Q: Which surface does this minibinder cover on the helix-turn-helix domain of the Escherichia coli transcriptional regulator RpiR?

Target: IGLAPYLRMKQEGMTENESRIVEWLLKPGNLSCAPAIKDVAEALAVSEAMIVKVSKLLGFSGFRNLRSALEDYFSQS

Starting binder: NEEDDDDAEGTINLIRDLAKFLISYALKQVKPGNKKKVKKAIKKATKKIIKEIKTKGLTAAQAVRKLLSIVRAILRAQ

Folding the sequences together gives this model.
Amino acid sequence: IGLAPYLRMKQEGMTENESRIVEWLLKPGNLSCAPAIKDVAEALAVSEAMIVKVSKLLGFSGFRNLRSALEDYFSQS
Amino acid sequence: NEEDDDDAEGTINLIRDLAKFLISYALKQVKPGNKKKVKKAIKKATKKIIKEIKTKGLTAAQAVRKLLSIVRAILRAQ
Repeated sequence: IGLAPYLRMKQEGMTENESRIVEWLLKPGNLSCAPAIKDVAEALAVSEAMIVKVSKLLGFSGFRNLRSALEDYFSQS
Repeated sequence: NEEDDDDAEGTINLIRDLAKFLISYALKQVKPGNKKKVKKAIKKATKKIIKEIKTKGLTAAQAVRKLLSIVRAILRAQ
């Protein structure tokens, strides 16, 4: 039980490109190597707008909230 | 960091959505005789966290951590 299973449930109904973004975010270490949203966009070869869109599809108000929740979730391990 | 909107209403909506998922997951894990009790306990925790978001200004990370922790405790008690 955790944040990751919830996010994977939300992946249902996403496009392949959107799902790829979620998978990248869920891989431990990826976010720590991408300090800003532009770094995340660059690593995934997507727009910053697409990252914000995916954050909202996952139920967060935006990427900052999603990132903070993921960083906190991964730090608990 | 990037443009982002961190507000109480957004966090409340997230917590409601997460709670629905957690109830569905939890009811698959517990004995039939415990389903009503577990669902009620998760709903009670959700209402408390929503109140704390409004009164204490919990961030999305804090609210998610708190709900997951409480649900884990509820399931361990089964």

A: Its first and third helices cover the target's N-terminal stretch from I1 to K10, the loop from G59 to S61, and a helical face bearing A69, D72 and Q76. The structures, and every verdict on whether binding rises, falls or holds, are computed rather than measured. Residues below are the binder's unless labelled as the target's.

Q: Does the E2N, D5E, G10V, L75V variant lose affinity? G10 grazes target G59, L75 grazes target I1, and the others make no lasting contact.

A: No, it gains predicted affinity and becomes the incumbent, the design that further edits build on. V10, in the first helix, meets target F60 and S61, while V75, in the third, meets target I1. Added nonpolar contact may help, though no edit is isolated.

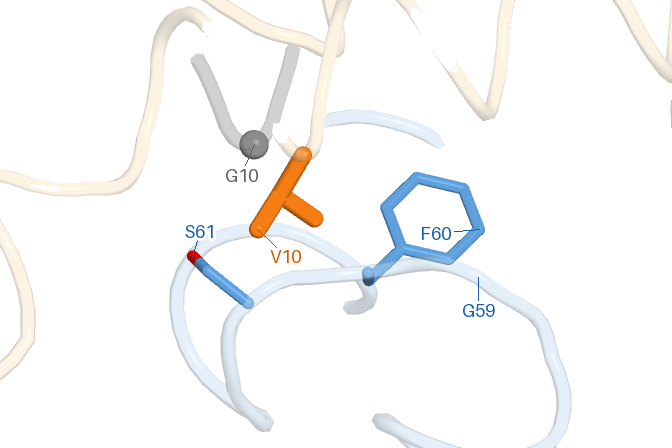
G10V beside target G59, F60 and S61, with the old side chain gray, the new orange and target residues blue. Here and below, any dashes link polar atoms that lie close in one sampled model; a bond that most other predictions lack is treated as absent in the text.

Q: Would D17E with N34S tighten or loosen the grip? D17, in the first helix, rests against target Y6; N34 is outside the interface.

A: Loosen it sharply, by prediction, leaving no reliable pose. Glutamate keeps the charge, so its extra length may be the problem.

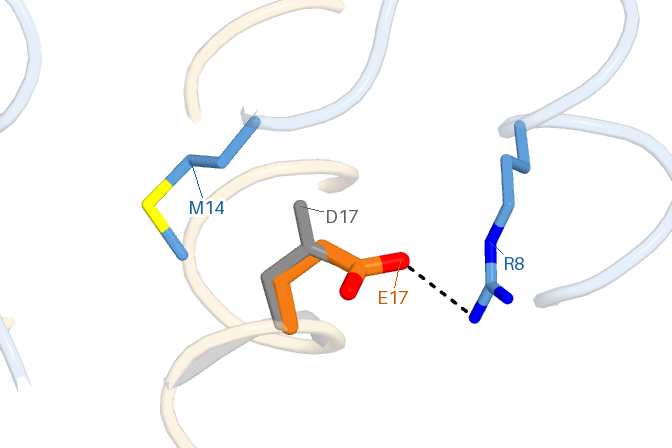
D17E with target R8 and M14, the old binder overlaid on the new pose.

Q: Is binding lost with E3Y and R72M? Only R72, in the third helix, makes contact, lying against target I1 and hydrogen-bonding to its backbone.

A: Yes, predicted binding declines steeply, and placement becomes uncertain. Methionine's side chain cannot donate that hydrogen bond, a plausible cause.

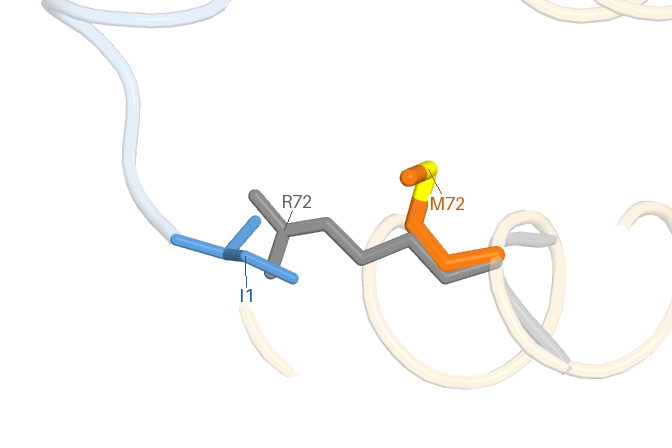
R72M with target I1, the old binder overlaid on the new pose.

Q: Do V10T and D17P make a better or worse binder? V10 touches target F60 and S61, and D17 target Y6.

A: A much worse one, computationally, with no dependable pose. Proline may disrupt the first helix, while threonine adds polarity beside an aromatic ring.

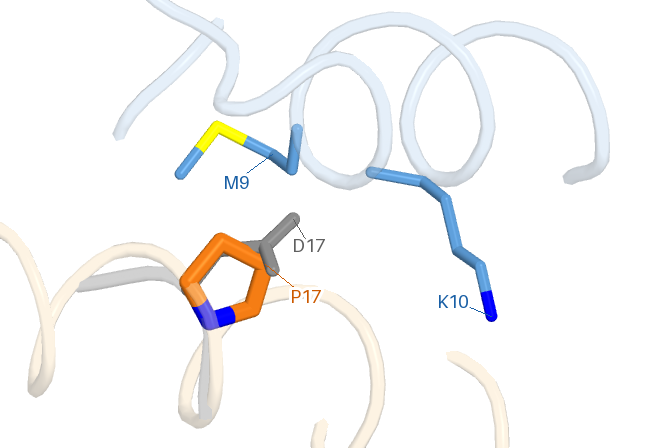
D17P with target M9 and K10, the old binder overlaid on the new pose.

Q: Does the E9A, K39R, K51H, S69N variant lose affinity? None of these positions steadily touches the target.

A: Yes, much predicted affinity is lost, and the binder has no convincing placement. The contacts do not explain why.

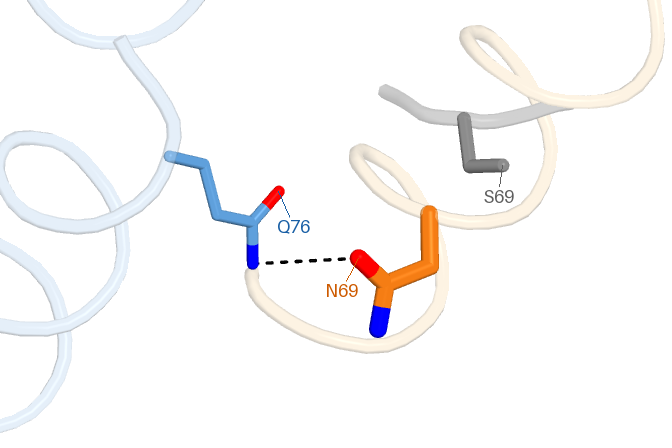
S69N with target Q76.

Q: Would D17P with K35R tighten or loosen the grip? D17 contacts target Y6; K35 has no target partner.

A: Loosen it greatly, with no trustworthy pose predicted. V10 is intact this time, strengthening the suspicion against proline.

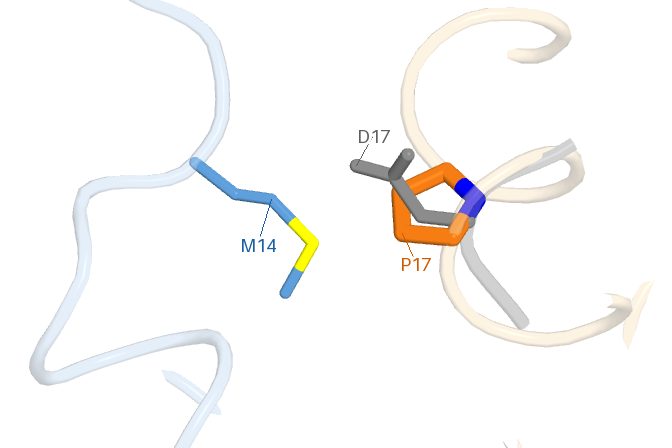
D17P with target M14, the old binder overlaid on the new pose.

Q: Is binding lost with E3Y, D7N, V64Y and R72I? E3 is free, D7 hydrogen-bonds to target S61, V64 touches target L3, and R72 holds target I1.

A: Yes, predicted binding falls heavily and the pose is unresolved. Tyrosine may crowd position 64, or losing arginine's hydrogen bond may be responsible.

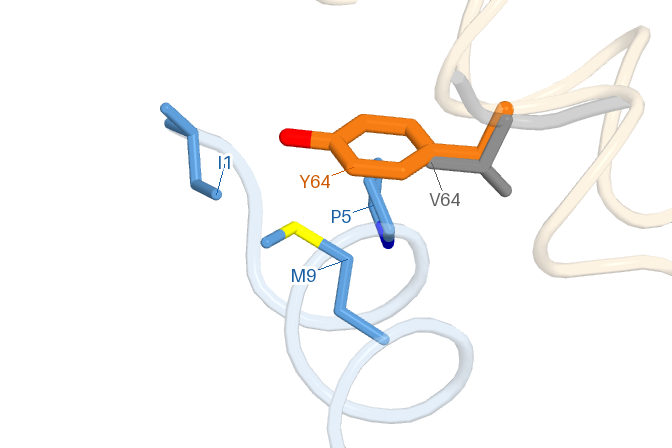
V64Y with target I1, P5 and M9, the old binder overlaid on the new pose.

Q: Is the binder better or worse with E3L, L14M, L18M and L68S? E3 is free; L14 touches target Y6, G59 and F60, L18 target Y6, and L68 target G2 and L3.

A: Worse, by prediction. M14 loses target Y6, M18 adds target G2, S68 only grazes that glycine, and the new leucine brushes target N65. V71 and V75 also leave target I1, although L22 reaches it. Thinner hydrophobic packing is a likely cause.

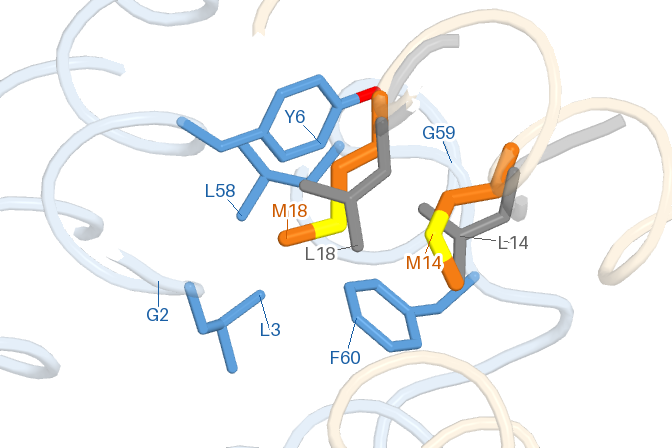
L14M and L18M with target G2, L3, Y6, L58, G59 and F60.

Q: Does the F21I, L68Q variant lose affinity? F21 covers target P5, Y6 and M9, and L68 target G2 and L3.

A: Yes, a large loss is predicted, without a credible pose. Removing the broad aromatic ring, making position 68 polar, or both could undermine this nonpolar patch.

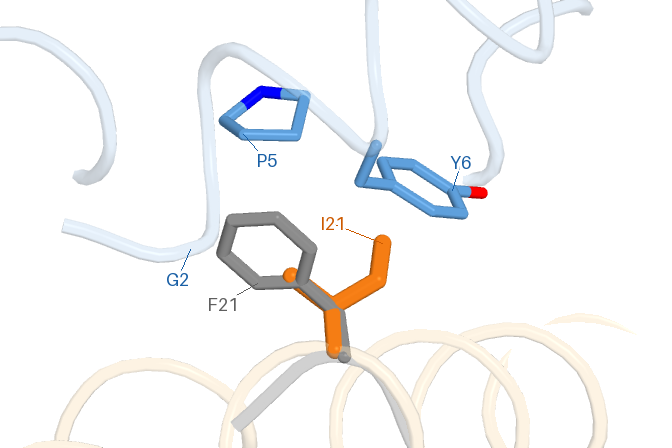
F21I with target G2, P5 and Y6, the old binder overlaid on the new pose.

Q: Would K36R, K66R, S69N and I70L tighten or loosen the grip? These second- and third-helix positions lack steady target contacts.

A: Tighten it slightly, in the prediction, making this the incumbent. The new residues also stay off the target, so contacts leave the gain unexplained.

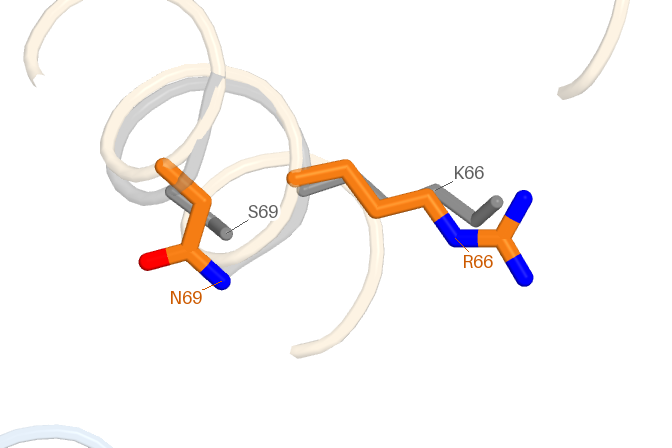
S69N and K66R, with no target residue close enough to draw.

Q: Is binding lost with K20A, S24K, N34S and V75I? Only V75 has a partner, target I1.

A: No, predicted binding is preserved, and the incumbent stays. I75 merely brushes target I1 while L22 gains contact there, possibly compensating. Tolerance of N34S points to D17E as the cause of that pair's earlier loss.

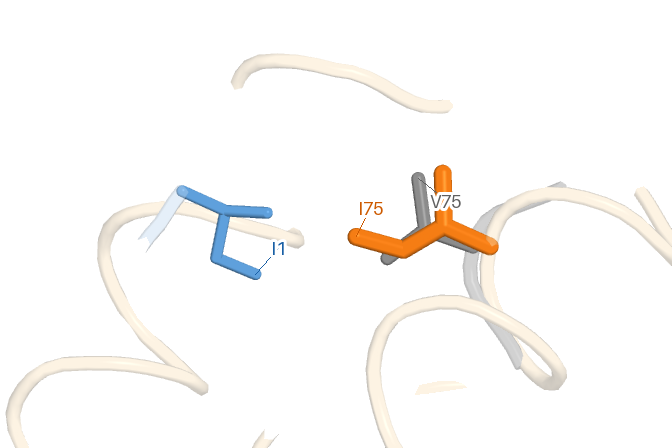
V75I with target I1.

Q: Do V10A, L18I, V64I and V75L make a better or worse binder? V10 meets target F60 and S61; the others meet target Y6, L3 and I1, respectively.

A: Neither; predicted binding stays comparable, and the edits are not kept. A10 loses target F60 as I64 gains it, I18 retains target Y6, and L75 skims target I1. These shifts may offset one another.

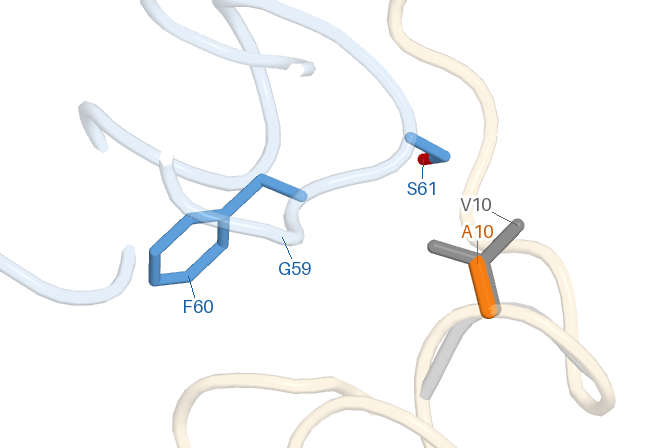
V10A with target G59, F60 and S61.

Q: Does the V10G, A19G, I49V, L70I variant lose affinity? Only V10 reaches the target, at its F60 and S61.

A: Yes, a little predicted affinity is lost. G10 only skims target G59, though E3 gains a salt bridge to target R64. Reduced packing or glycine's flexibility within a helix could account for it.

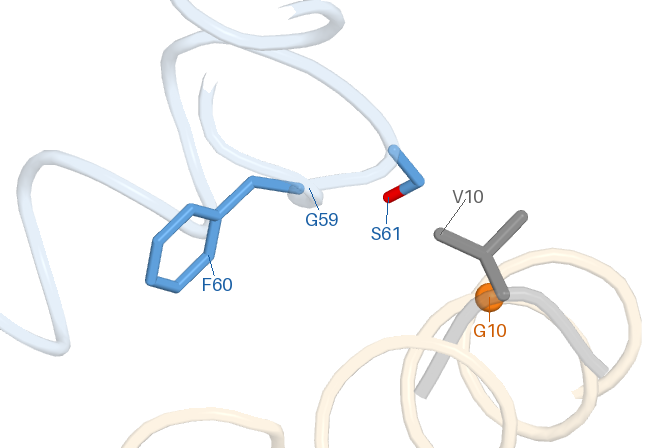
V10G with target G59, F60 and S61.

Q: Would L18F, R65W, L68N and R72Y tighten or loosen the grip? R65 pairs with target D72 and touches target Q76. L18 meets target Y6, L68 target G2 and L3, and R72 target I1.

A: Loosen it markedly, as modelled. F18 spreads across target G2, L3 and Y6, but W65 loses the salt bridge, Y72 loses the backbone hydrogen bond, and N68 makes only glancing contacts. The third helix's losses probably outweigh any added packing.

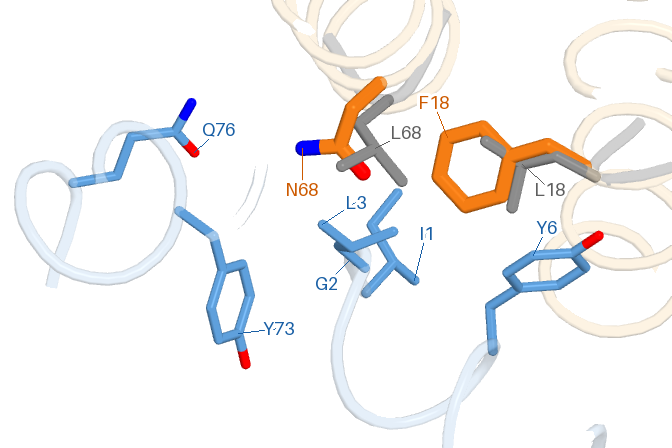
L68N and L18F with target I1, G2, L3, Y6, Y73 and Q76.

Q: Is binding lost with E3D, D6P, D17E and L27R? Only D17 is engaged, touching target Y6 and now forming a salt bridge with target K10.

A: Yes, predicted binding drops severely, and the pose changes. D3 meets target L3, P6 target Y6, and E17 target M14. Again, charge alone seems insufficient at position 17, though proline may also disturb the helix.

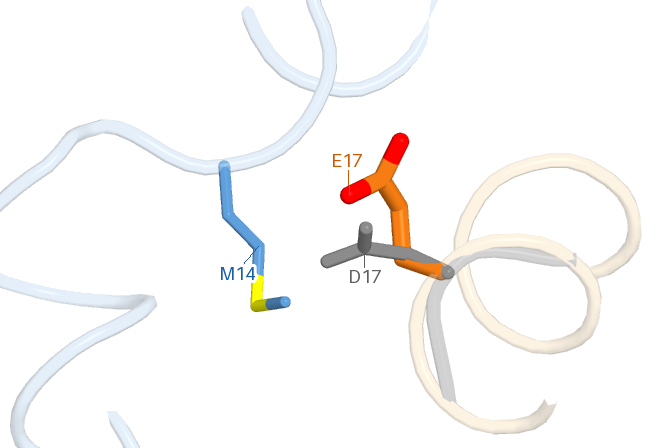
D17E with target M14, the old binder overlaid on the new pose.

Q: Is the binder better or worse with Y25E and V64I? Y25 lies against target I1, and V64 against target L3.

A: Slightly better by prediction, so this becomes the incumbent. E25 hardly reaches target I1, while I64 spans target L3 and F60, and L68 trades target L3 for target Y73. Isoleucine's extra carbon may fill a hydrophobic gap, but its earlier appearance brings no net gain, so credit remains uncertain.

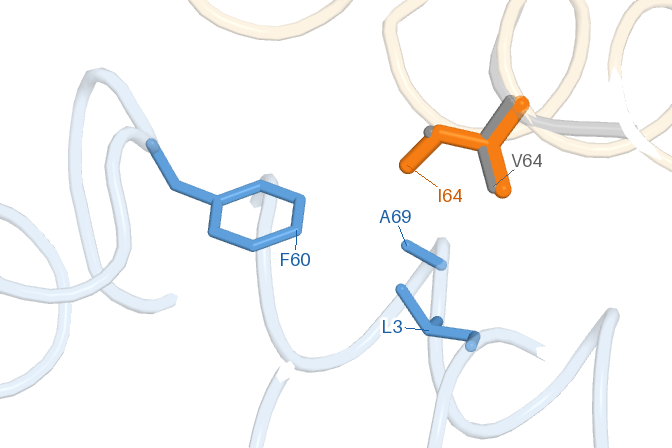
V64I with target L3, F60 and A69.

Q: Does the V10G, A19G, K31P, K43R variant lose affinity? V10 touches target F60 and S61; the rest have no steady partners.

A: No, predicted affinity is preserved, and the incumbent stands. G10 just grazes target G59 and D17 loses its polar bonds, while A61 reaches target S68 and R72 hydrogen-bonds to target Q76, perhaps compensating. Valine at position 10 appears dispensable here.

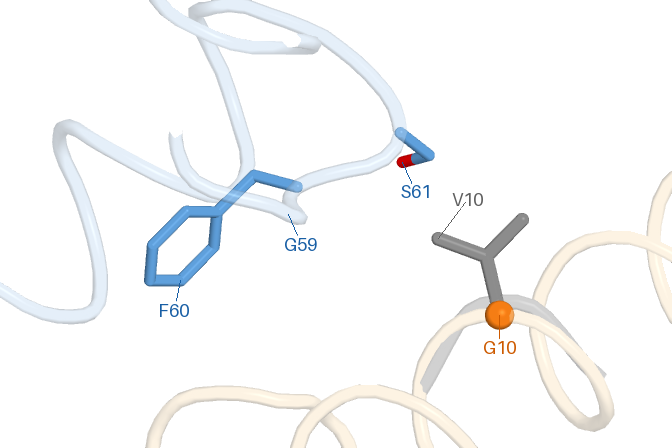
V10G with target G59, F60 and S61.

Q: Would V10L, L14T, A61R and V71Y tighten or loosen the grip? V10 and L14 cover the target's F60 loop, L14 also meets target Y6, A61 target A69, and V71 target I1.

A: Loosen it substantially, with no secure pose predicted. Three larger side chains may crowd the interface, while threonine offers less hydrophobic surface than leucine.

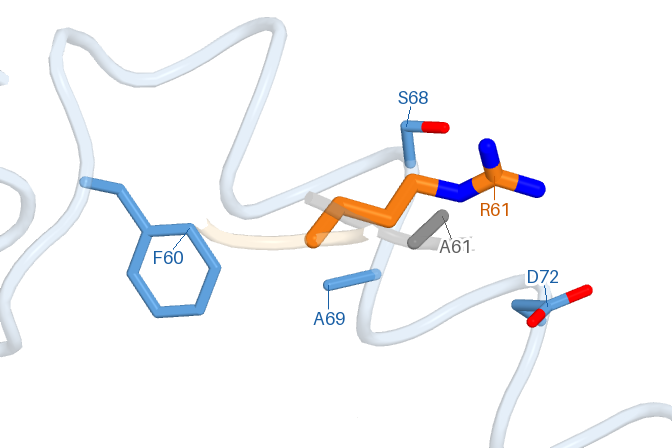
A61R with target F60, S68, A69 and D72.

Q: Is binding lost with V10G, D17N, Q29H and R65S? V10 meets target F60 and S61, D17 bonds to target Y6 and K10, Q29 grazes target I1, and R65 pairs with target D72.

A: Yes, predicted binding declines greatly. G10 and N17 make only faint contacts, H29 none that last, and S65 hydrogen-bonds to target Q76. Neutral replacements remove both salt bridges, the likeliest explanation.

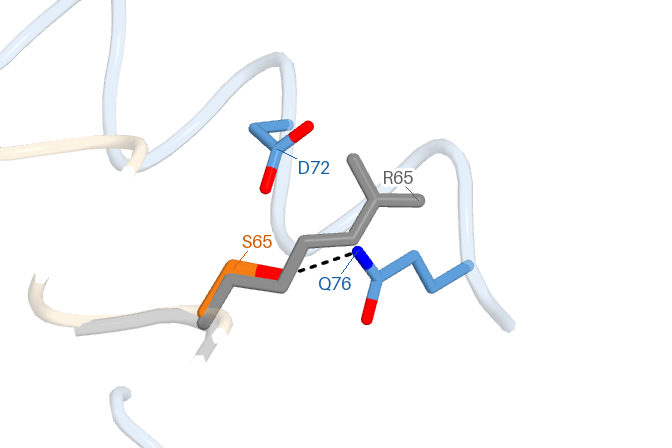
R65S with target D72 and Q76.

Q: Which design is best overall?

A: The incumbent carrying E2N, D5E, G10V, Y25E, K36R, V64I, K66R, S69N, I70L and L75V. It is predicted to bind far better than the start, with a confidently modelled interface.

Final binder: NNEDEDDAEVTINLIRDLAKFLISEALKQVKPGNKRKVKKAIKKATKKIIKEIKTKGLTAAQAIRRLLNLVRAIVRAQ

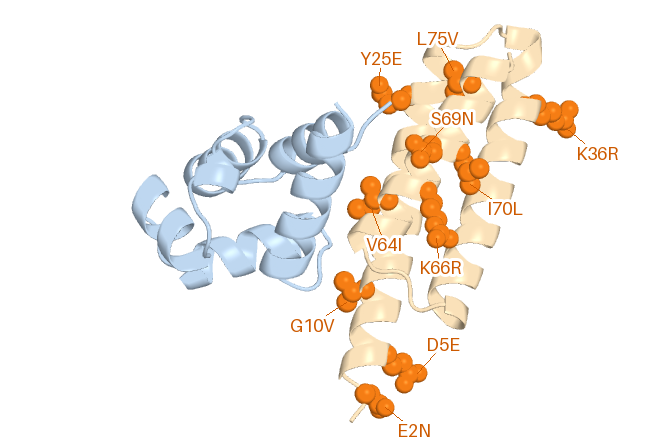
The final complex, with the target pale blue, the binder pale orange and side chains that differ from the start as orange spheres.

Q: What does this target want from a binder?

A: The predictions favor a hydrophobic face with specific polar anchors, although the edits come in groups, so individual roles are inferred. On the first helix, L14, L18 and aromatic F21 surround target Y6, while short, acidic D17 bonds to target Y6 and K10. On the third, small A60 and A61 fit against target F60 and A69, I64 bridges target L3 and F60, and nonpolar L68 and V71 cover the target's N-terminus. R65 supplies a positive charge for target D72, and R72 a hydrogen bond to the backbone of target I1.

Positions 10 and 75 suit valine but allow some variation. The predictions argue against replacing D17, even with glutamate, giving up either anchoring arginine, making positions 14 or 68 polar, or introducing proline into the first helix. Very bulky residues at 61, 64 and 71 also look unfavorable.